A helical tyrosine, with arginines in the surrounding helix and loops, marks the site on thymocyte nuclear protein 1 at which the following nanobody variants are compared. All complex structures are predicted, and effects on binding are judged from calculations on them rather than from measurement.

Target sequence: MPRPRKRQAGAAGPDKKQLSGKRTKTENSESASVKLENSSLEKTTTFKTCGKNLSNYWLMKSEPESRLEKGIDMKFSIEDLQAQPKQTTCWDGVRNYQAWNFLRAMKLEDEAFFYHSNCKQPGIVGLMKIVKEAYPDHTQFEKNDPHYDPSSKEDNPKWSMVDVQFVRMMKRFISLDELKTYHQAHKATGGPLKSMTLFTRQRLSVQPLTQEEFDFILSLEEAEPS

Starting nanobody: EVQLVESGGGLVQPGRSLTLSCAASGFTFSTSFMGWYRQAPGKQRELVAAIIDEELIYIDSVRGRFTISRDNAKNSIYLQMNSLRPEDTALYYCARDKDSDFDPESDVYWGQGTQVTVSS

Predicted starting complex, target first:
Amino acid sequence: MPRPRKRQAGAAGPDKKQLSGKRTKTENSESASVKLENSSLEKTTTFKTCGKNLSNYWLMKSEPESRLEKGIDMKFSIEDLQAQPKQTTCWDGVRNYQAWNFLRAMKLEDEAFFYHSNCKQPGIVGLMKIVKEAYPDHTQFEKNDPHYDPSSKEDNPKWSMVDVQFVRMMKRFISLDELKTYHQAHKATGGPLKSMTLFTRQRLSVQPLTQEEFDFILSLEEAEPS
Amino acid sequence: EVQLVESGGGLVQPGRSLTLSCAASGFTFSTSFMGWYRQAPGKQRELVAAIIDEELIYIDSVRGRFTISRDNAKNSIYLQMNSLRPEDTALYYCARDKDSDFDPESDVYWGQGTQVTVSS
Repeated sequence: MPRPRKRQAGAAGPDKKQLSGKRTKTENSESASVKLENSSLEKTTTFKTCGKNLSNYWLMKSEPESRLEKGIDMKFSIEDLQAQPKQTTCWDGVRNYQAWNFLRAMKLEDEAFFYHSNCKQPGIVGLMKIVKEAYPDHTQFEKNDPHYDPSSKEDNPKWSMVDVQFVRMMKRFISLDELKTYHQAHKATGGPLKSMTLFTRQRLSVQPLTQEEFDFILSLEEAEPS
Repeated sequence: EVQLVESGGGLVQPGRSLTLSCAASGFTFSTSFMGWYRQAPGKQRELVAAIIDEELIYIDSVRGRFTISRDNAKNSIYLQMNSLRPEDTALYYCARDKDSDFDPESDVYWGQGTQVTVSS
């Protein structure tokens, strides 16, 4: 399944839509609207709960090595993200319905691991955050784009994207092999990675993490790789 | 042999409800990704709703009005369609995806479909 990938830094893209920004101008009316749901969120941290599957943490896959799809290079590494203006890019090209559903659940300031996939050393390389919530993915309307969808119309768009901003590199590379080792051990002990979506849905490019999973993976930054 | 048999379609007035059913056989139902697609006249077939693992997926035009459910004991999925609108008029297909999650590159298995017509 293709992973979301966008053109290189400096490509013009749909930049002129004054999304300059950041919507951080914020305020806080959402704090009032959240009160009714906080109790159910505090009671259920798992992303599998009925219709209220809210996560603040994500893992998002991108390909750091060049691969042509319909003549377009699908490469977008964490270094490519760092090279973007304001270290920010749109996460376009998602055409999987489950991944699309997760994109639409993302909120400003949610944290995500940048995961390198389809490469010689797959794994978690850095952190980024959501800086724009889901909006129509323009590539679905562009006939020459690998992610063009002729059944999608501008008055009823099918696909969404979010904007992400680089936060930092992981203090060390956390490889897929290391994560797999913990997953297998935790299946036996009931530990944090026992049900990690990375291993139950291997082709899913956008996936939620529980806080327990996110915190455990962060704790690996301080450990020596085994 | 995979078989998907839809039922429950019909002619109804706007604002009314229908429940579609799909009986499945010929594959391991409980581990399959199941969904409903529809095709309106002159349009391409589109996903309406799906169950992938334990996640429920709905397209925007039906969210809040349609509910997908599955019964593994009966090898069946259902689509409860409330507050029906003329634009919901279509041939509705039960769909199964063996090992992908209805990705555009998936080989999706289809039933014969059941017609839903919403008209005053």

Numbering is sequential along each chain and follows no antibody scheme. Residues belong to the nanobody unless assigned to the target. Each variant is built on, and compared with, the baseline, the best design up to that point.

The first variant combines F33E in CDR1 with E54Y in CDR2. F33 lies against target R201, whereas E54 has no consistent partner. The pair scores far below the baseline, and the nanobody cannot be placed reliably. Glutamate might seem suited to an arginine, but it may be a poor replacement for a broad aromatic surface.

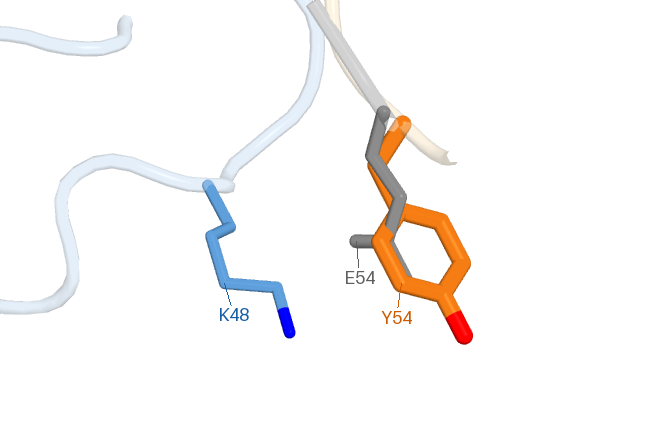
E54Y near target K48, with the old side chain in gray, the new one in orange and the target in blue. Dashes in these pictures mark polar contacts in a single prediction; the description keeps to bonds found in a majority of the models.

E55G and S100G remove a CDR2 side chain that rests on target F102 and a CDR3 hydroxyl at a position that hydrogen-bonds to target R203. The calculation strongly disfavors this variant and settles on no clear binding mode. Lost packing at position 55 may contribute, although the two effects cannot be separated.

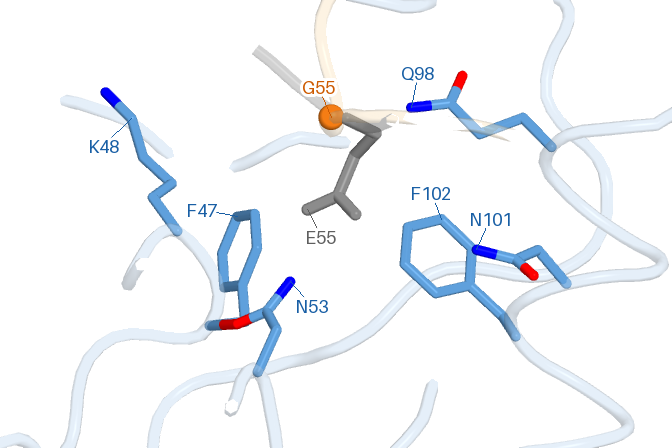
E55G with target Q98, N101 and F102.

E55M and L56T alter adjacent CDR2 residues, one lying on target F102 and the other grazing target N101. Together they are predicted to be deleterious. Both new residues keep those contacts in a shifted pose, while I57 gains packing against target W100 and D101 a backbone hydrogen bond to target N96. These contacts do not explain the decline.

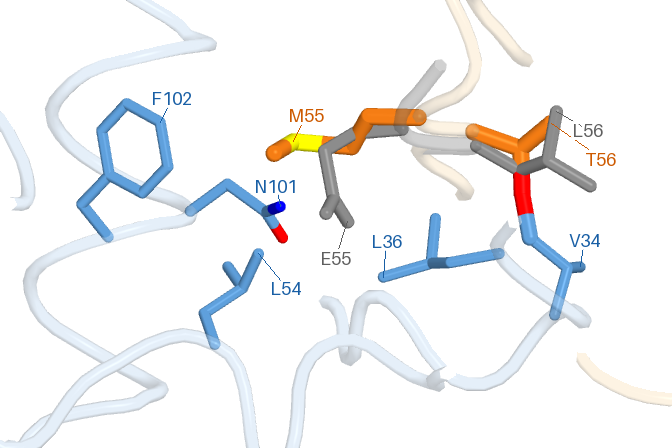
E55M and L56T with target V34, L36, N101 and F102.

I52H accompanies E55M in the next variant, changing the CDR2 residues that meet target Q98 and F102, respectively. The result scores far below the baseline, with no dependable pose. A polar imidazole may fit poorly where the branched isoleucine packs.

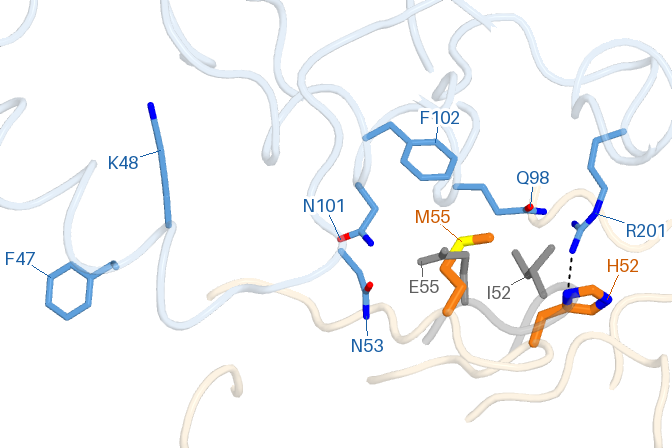
I52H and E55M with target Q98, F102 and R201.

E55M is also paired with D103G, which removes a CDR3 aspartate that only brushes target N96 and R203. This combination is strongly disfavored, and its geometry is unresolved. So slight a contact offers little explanation, though glycine could alter the shape of the loop.

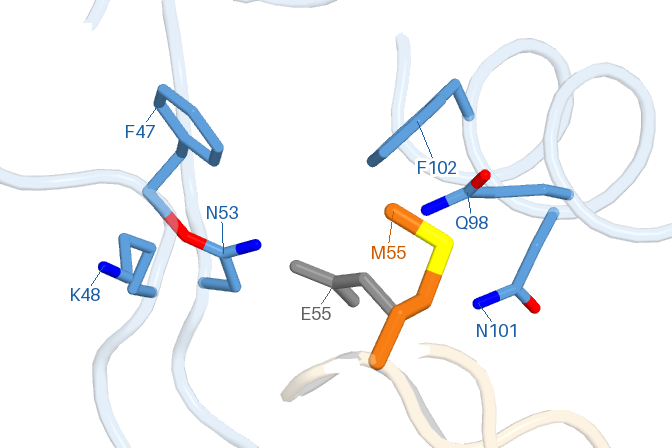
E55M with target F47, Q98 and F102.

Another variant joins E55M to I57F, at a CDR2 isoleucine nestled against target Y97, Q98 and N101. It is predicted to be highly deleterious and yields no trustworthy complex. A phenyl ring may be too bulky for this stretch of helix.

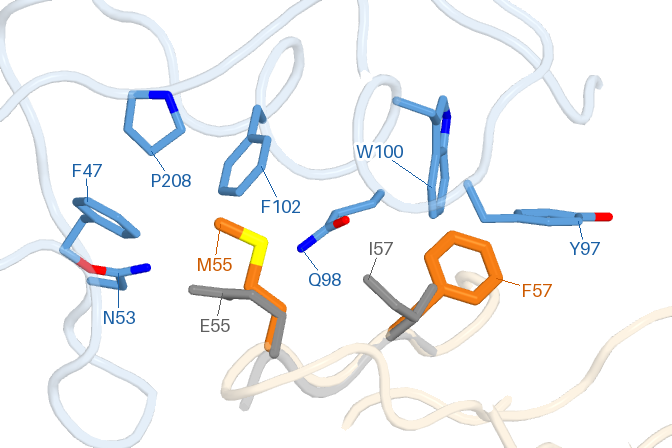
E55M and I57F with target Y97, Q98, W100 and F102.

I57F is then combined with P104F, replacing both that helix contact and a CDR3 proline at the fringe of target R95. The variant scores far below the baseline, and its placement is uncertain. Crowding at position 57 is again plausible, as is loss of the proline's backbone restraint.

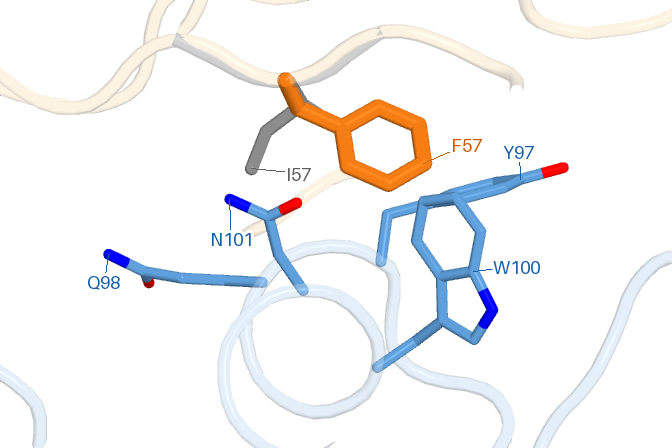
I57F with target Y97, Q98, W100 and N101.

I57A shortens the same isoleucine, while D101Y replaces a CDR3 aspartate that hydrogen-bonds to target N96 and forms a salt bridge with target R201. The calculation heavily disfavors the pair. No reliable pose emerges, perhaps because nonpolar packing and a complementary charge are surrendered together.

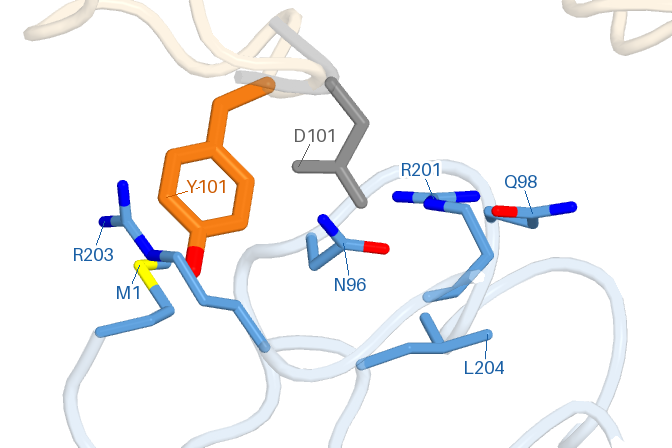
D101Y with target N96, Q98, R201 and R203.

E55M and E105L exchange two glutamates for hydrophobic residues. E55 rests on target F102, and E105, in CDR3, has no stable contact. This variant scores below the baseline. Its complex is too uncertain to show whether the leucine finds a partner.

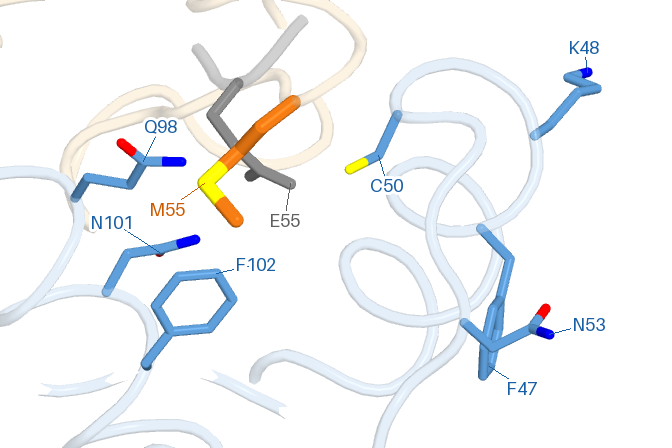
E55M with target C50, N53, N101 and F102.

I52Y, together with E55M, puts an aromatic ring in place of the isoleucine beside target Q98. The predicted effect is strongly deleterious, and the orientation of the nanobody is left undefined. As with histidine, a ring may be the wrong shape for position 52, but E55M confounds both comparisons.

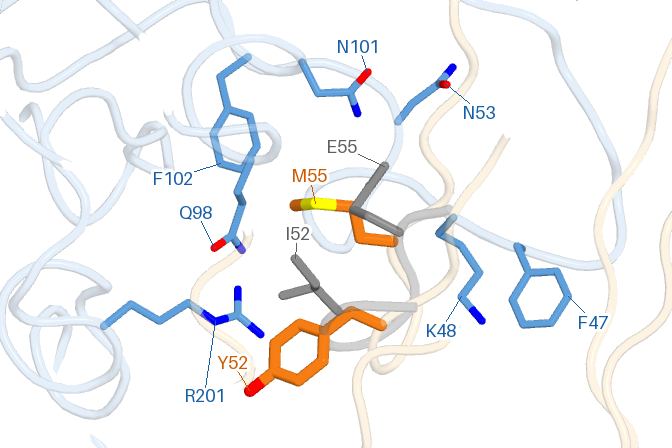
I52Y and E55M with target Q98, F102 and R201.

D103F and E105F replace two CDR3 carboxylates, the first in marginal contact with target N96 and R203 and the second without a steady partner. The calculation favors this variant, which becomes the baseline. In a different pose, F103 lies against target E69, P146 and H147, and F105 against target R95. The rings probably supply packing surface where the acids contributed little, and an aromatic face is well suited to arginine. Neither substitution can be credited alone.

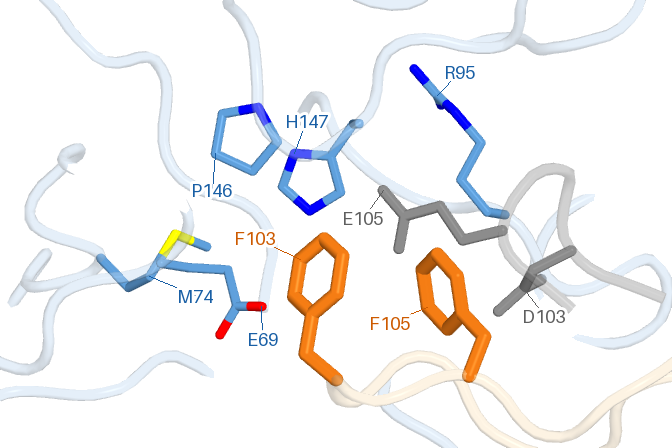
D103F and E105F with target E69, R95, P146 and H147.

With both phenylalanines carried forward, I52D and S100G are introduced. Here I52 contacts target Q98 and R201, and S100 both touches and hydrogen-bonds to target R203. The variant scores far below the baseline and has no well-defined pose. The cost of partly burying a carboxylate at position 52 may outweigh any attraction to the arginine.

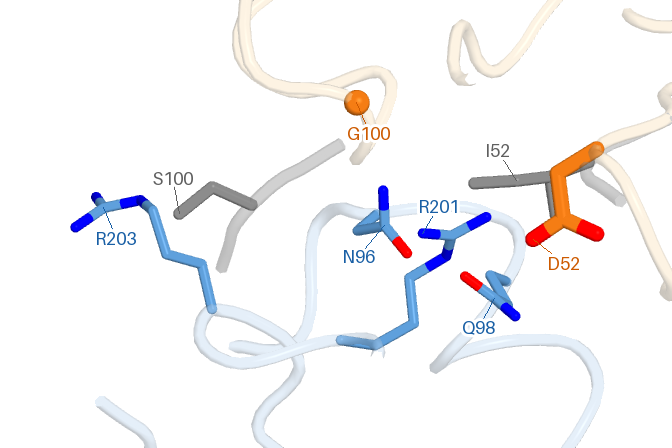
I52D and S100G with target N96, Q98, R201 and R203.

D53S removes the CDR2 carboxylate paired with target R201, and F105N removes the ring on target R95. These substitutions are predicted to be highly deleterious. The pose shifts, S53 only skims target R201, and N105 finds no lasting contact. K98 also loses its hydrogen bond to the backbone of target R95, and F103 leaves target P146 and H147. Weakened contact with both arginines is the likely cause.

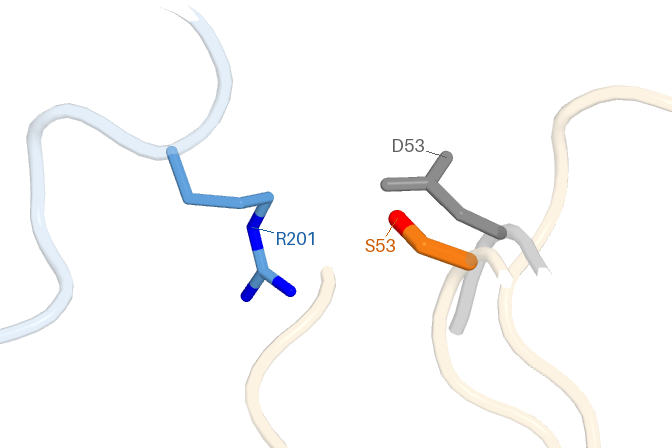
D53S with target R201.

K98L and F102K both fall in CDR3, where K98 hydrogen-bonds to target R95 and N96, and the nanobody's F102 sits against target M1 and R203. The calculation strongly disfavors the change and offers no credible pose. Leucine cannot make side-chain hydrogen bonds, and a lysine at position 102 may be repelled by the nearby arginine.

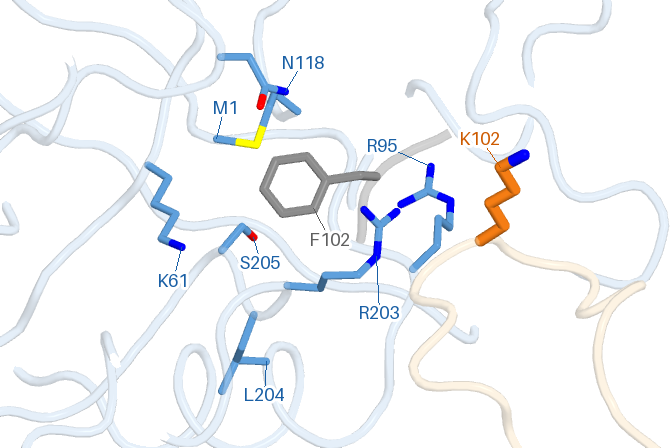
F102K with target M1, K61, R95 and R203.

I52T makes the residue against target Q98 and R201 smaller and more polar, while P104A replaces a proline that has no regular contact in this baseline. The pair scores far below the baseline, without a dependable complex. Reduced nonpolar packing and a looser CDR3 are both possible reasons.

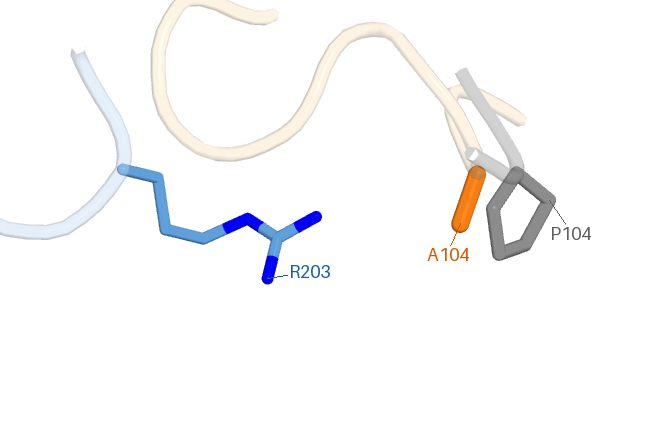
P104A near target R203.

S100G and F102G strip two CDR3 side chains that contact target R203, the phenylalanine also reaching target M1. The combination is predicted to be beneficial and is carried forward. In a shifted pose, G100 grazes target R201, and the backbone of G102 hydrogen-bonds to target N96 and to the main chain of target Y97. T31 and L56 gain backbone hydrogen bonds to target R201 and N101, respectively. I57 moves onto target Y97, while it and E55 leave target Q98. Glycine probably lets the loop approach closely enough for main-chain pairing. S100G also appears in two disfavored variants, so it does not ensure a gain.

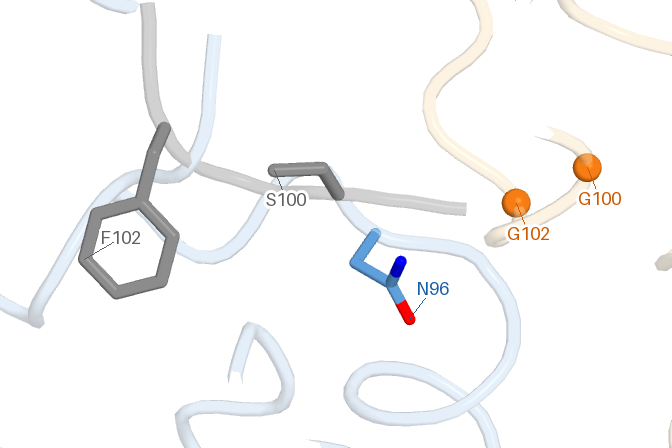
S100G and F102G with target N96.

D53A and F103D are made on this baseline, in which D53 forms a salt bridge with target R201 and F103 lies against target P2, N96 and R203. The variant is heavily disfavored by the calculation. A53 retains only a glancing contact with target R201, as does D103 with target N96. P104 gains target R95, but T31 loses its bond to target R201, Y37 leaves target Y97, and F105 leaves target W159. Removing the charge pair and the ring together appears to loosen the wider interface.

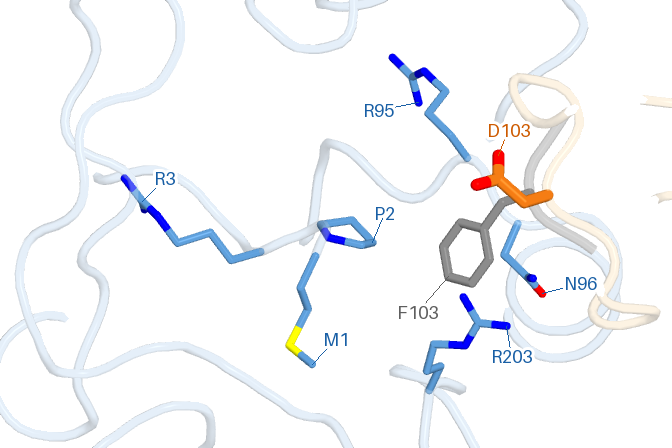
F103D with target P2, R95, N96 and R203.

The best design of the series carries S100G, F102G, D103F and E105F. It scores far above the starting nanobody, and its interface is predicted with confidence.

Final nanobody: EVQLVESGGGLVQPGRSLTLSCAASGFTFSTSFMGWYRQAPGKQRELVAAIIDEELIYIDSVRGRFTISRDNAKNSIYLQMNSLRPEDTALYYCARDKDGDGFPFSDVYWGQGTQVTVSS

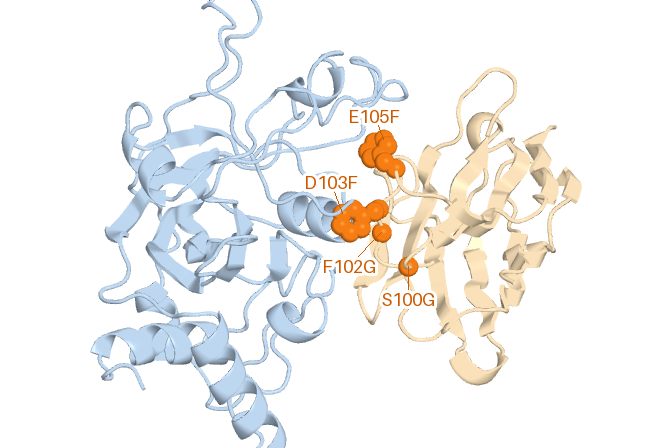
The final complex, with the target in pale blue, the nanobody in pale orange and side chains that differ from the start as orange spheres.

Overall, the predictions favor a binder that surrounds target Y97 with aromatic and aliphatic side chains, here F33, Y37, L47, I57 and P104, and meets the target's arginines with carboxylates. D53 pairs with target R201, D99 and D101 with target R203, and D60 with target R104. In CDR3 they favor glycines at positions 100 and 102, with the backbone hydrogen-bonding to target N96 and Y97, and aromatic rings at 103 and 105. F103 covers target P2, N96 and R203, and F105 covers target R95, D149 and W159.

The predictions also favor keeping isoleucine at positions 52 and 57 and glutamate at 55, against the target helix. Changes to avoid include rings or polar residues at 52, a much larger or smaller residue at 57, loss of the acids at 53 and 101, lysine at 102, and small polar residues at 103 and 105. Because every variant carries two substitutions, these preferences at single positions remain inferences.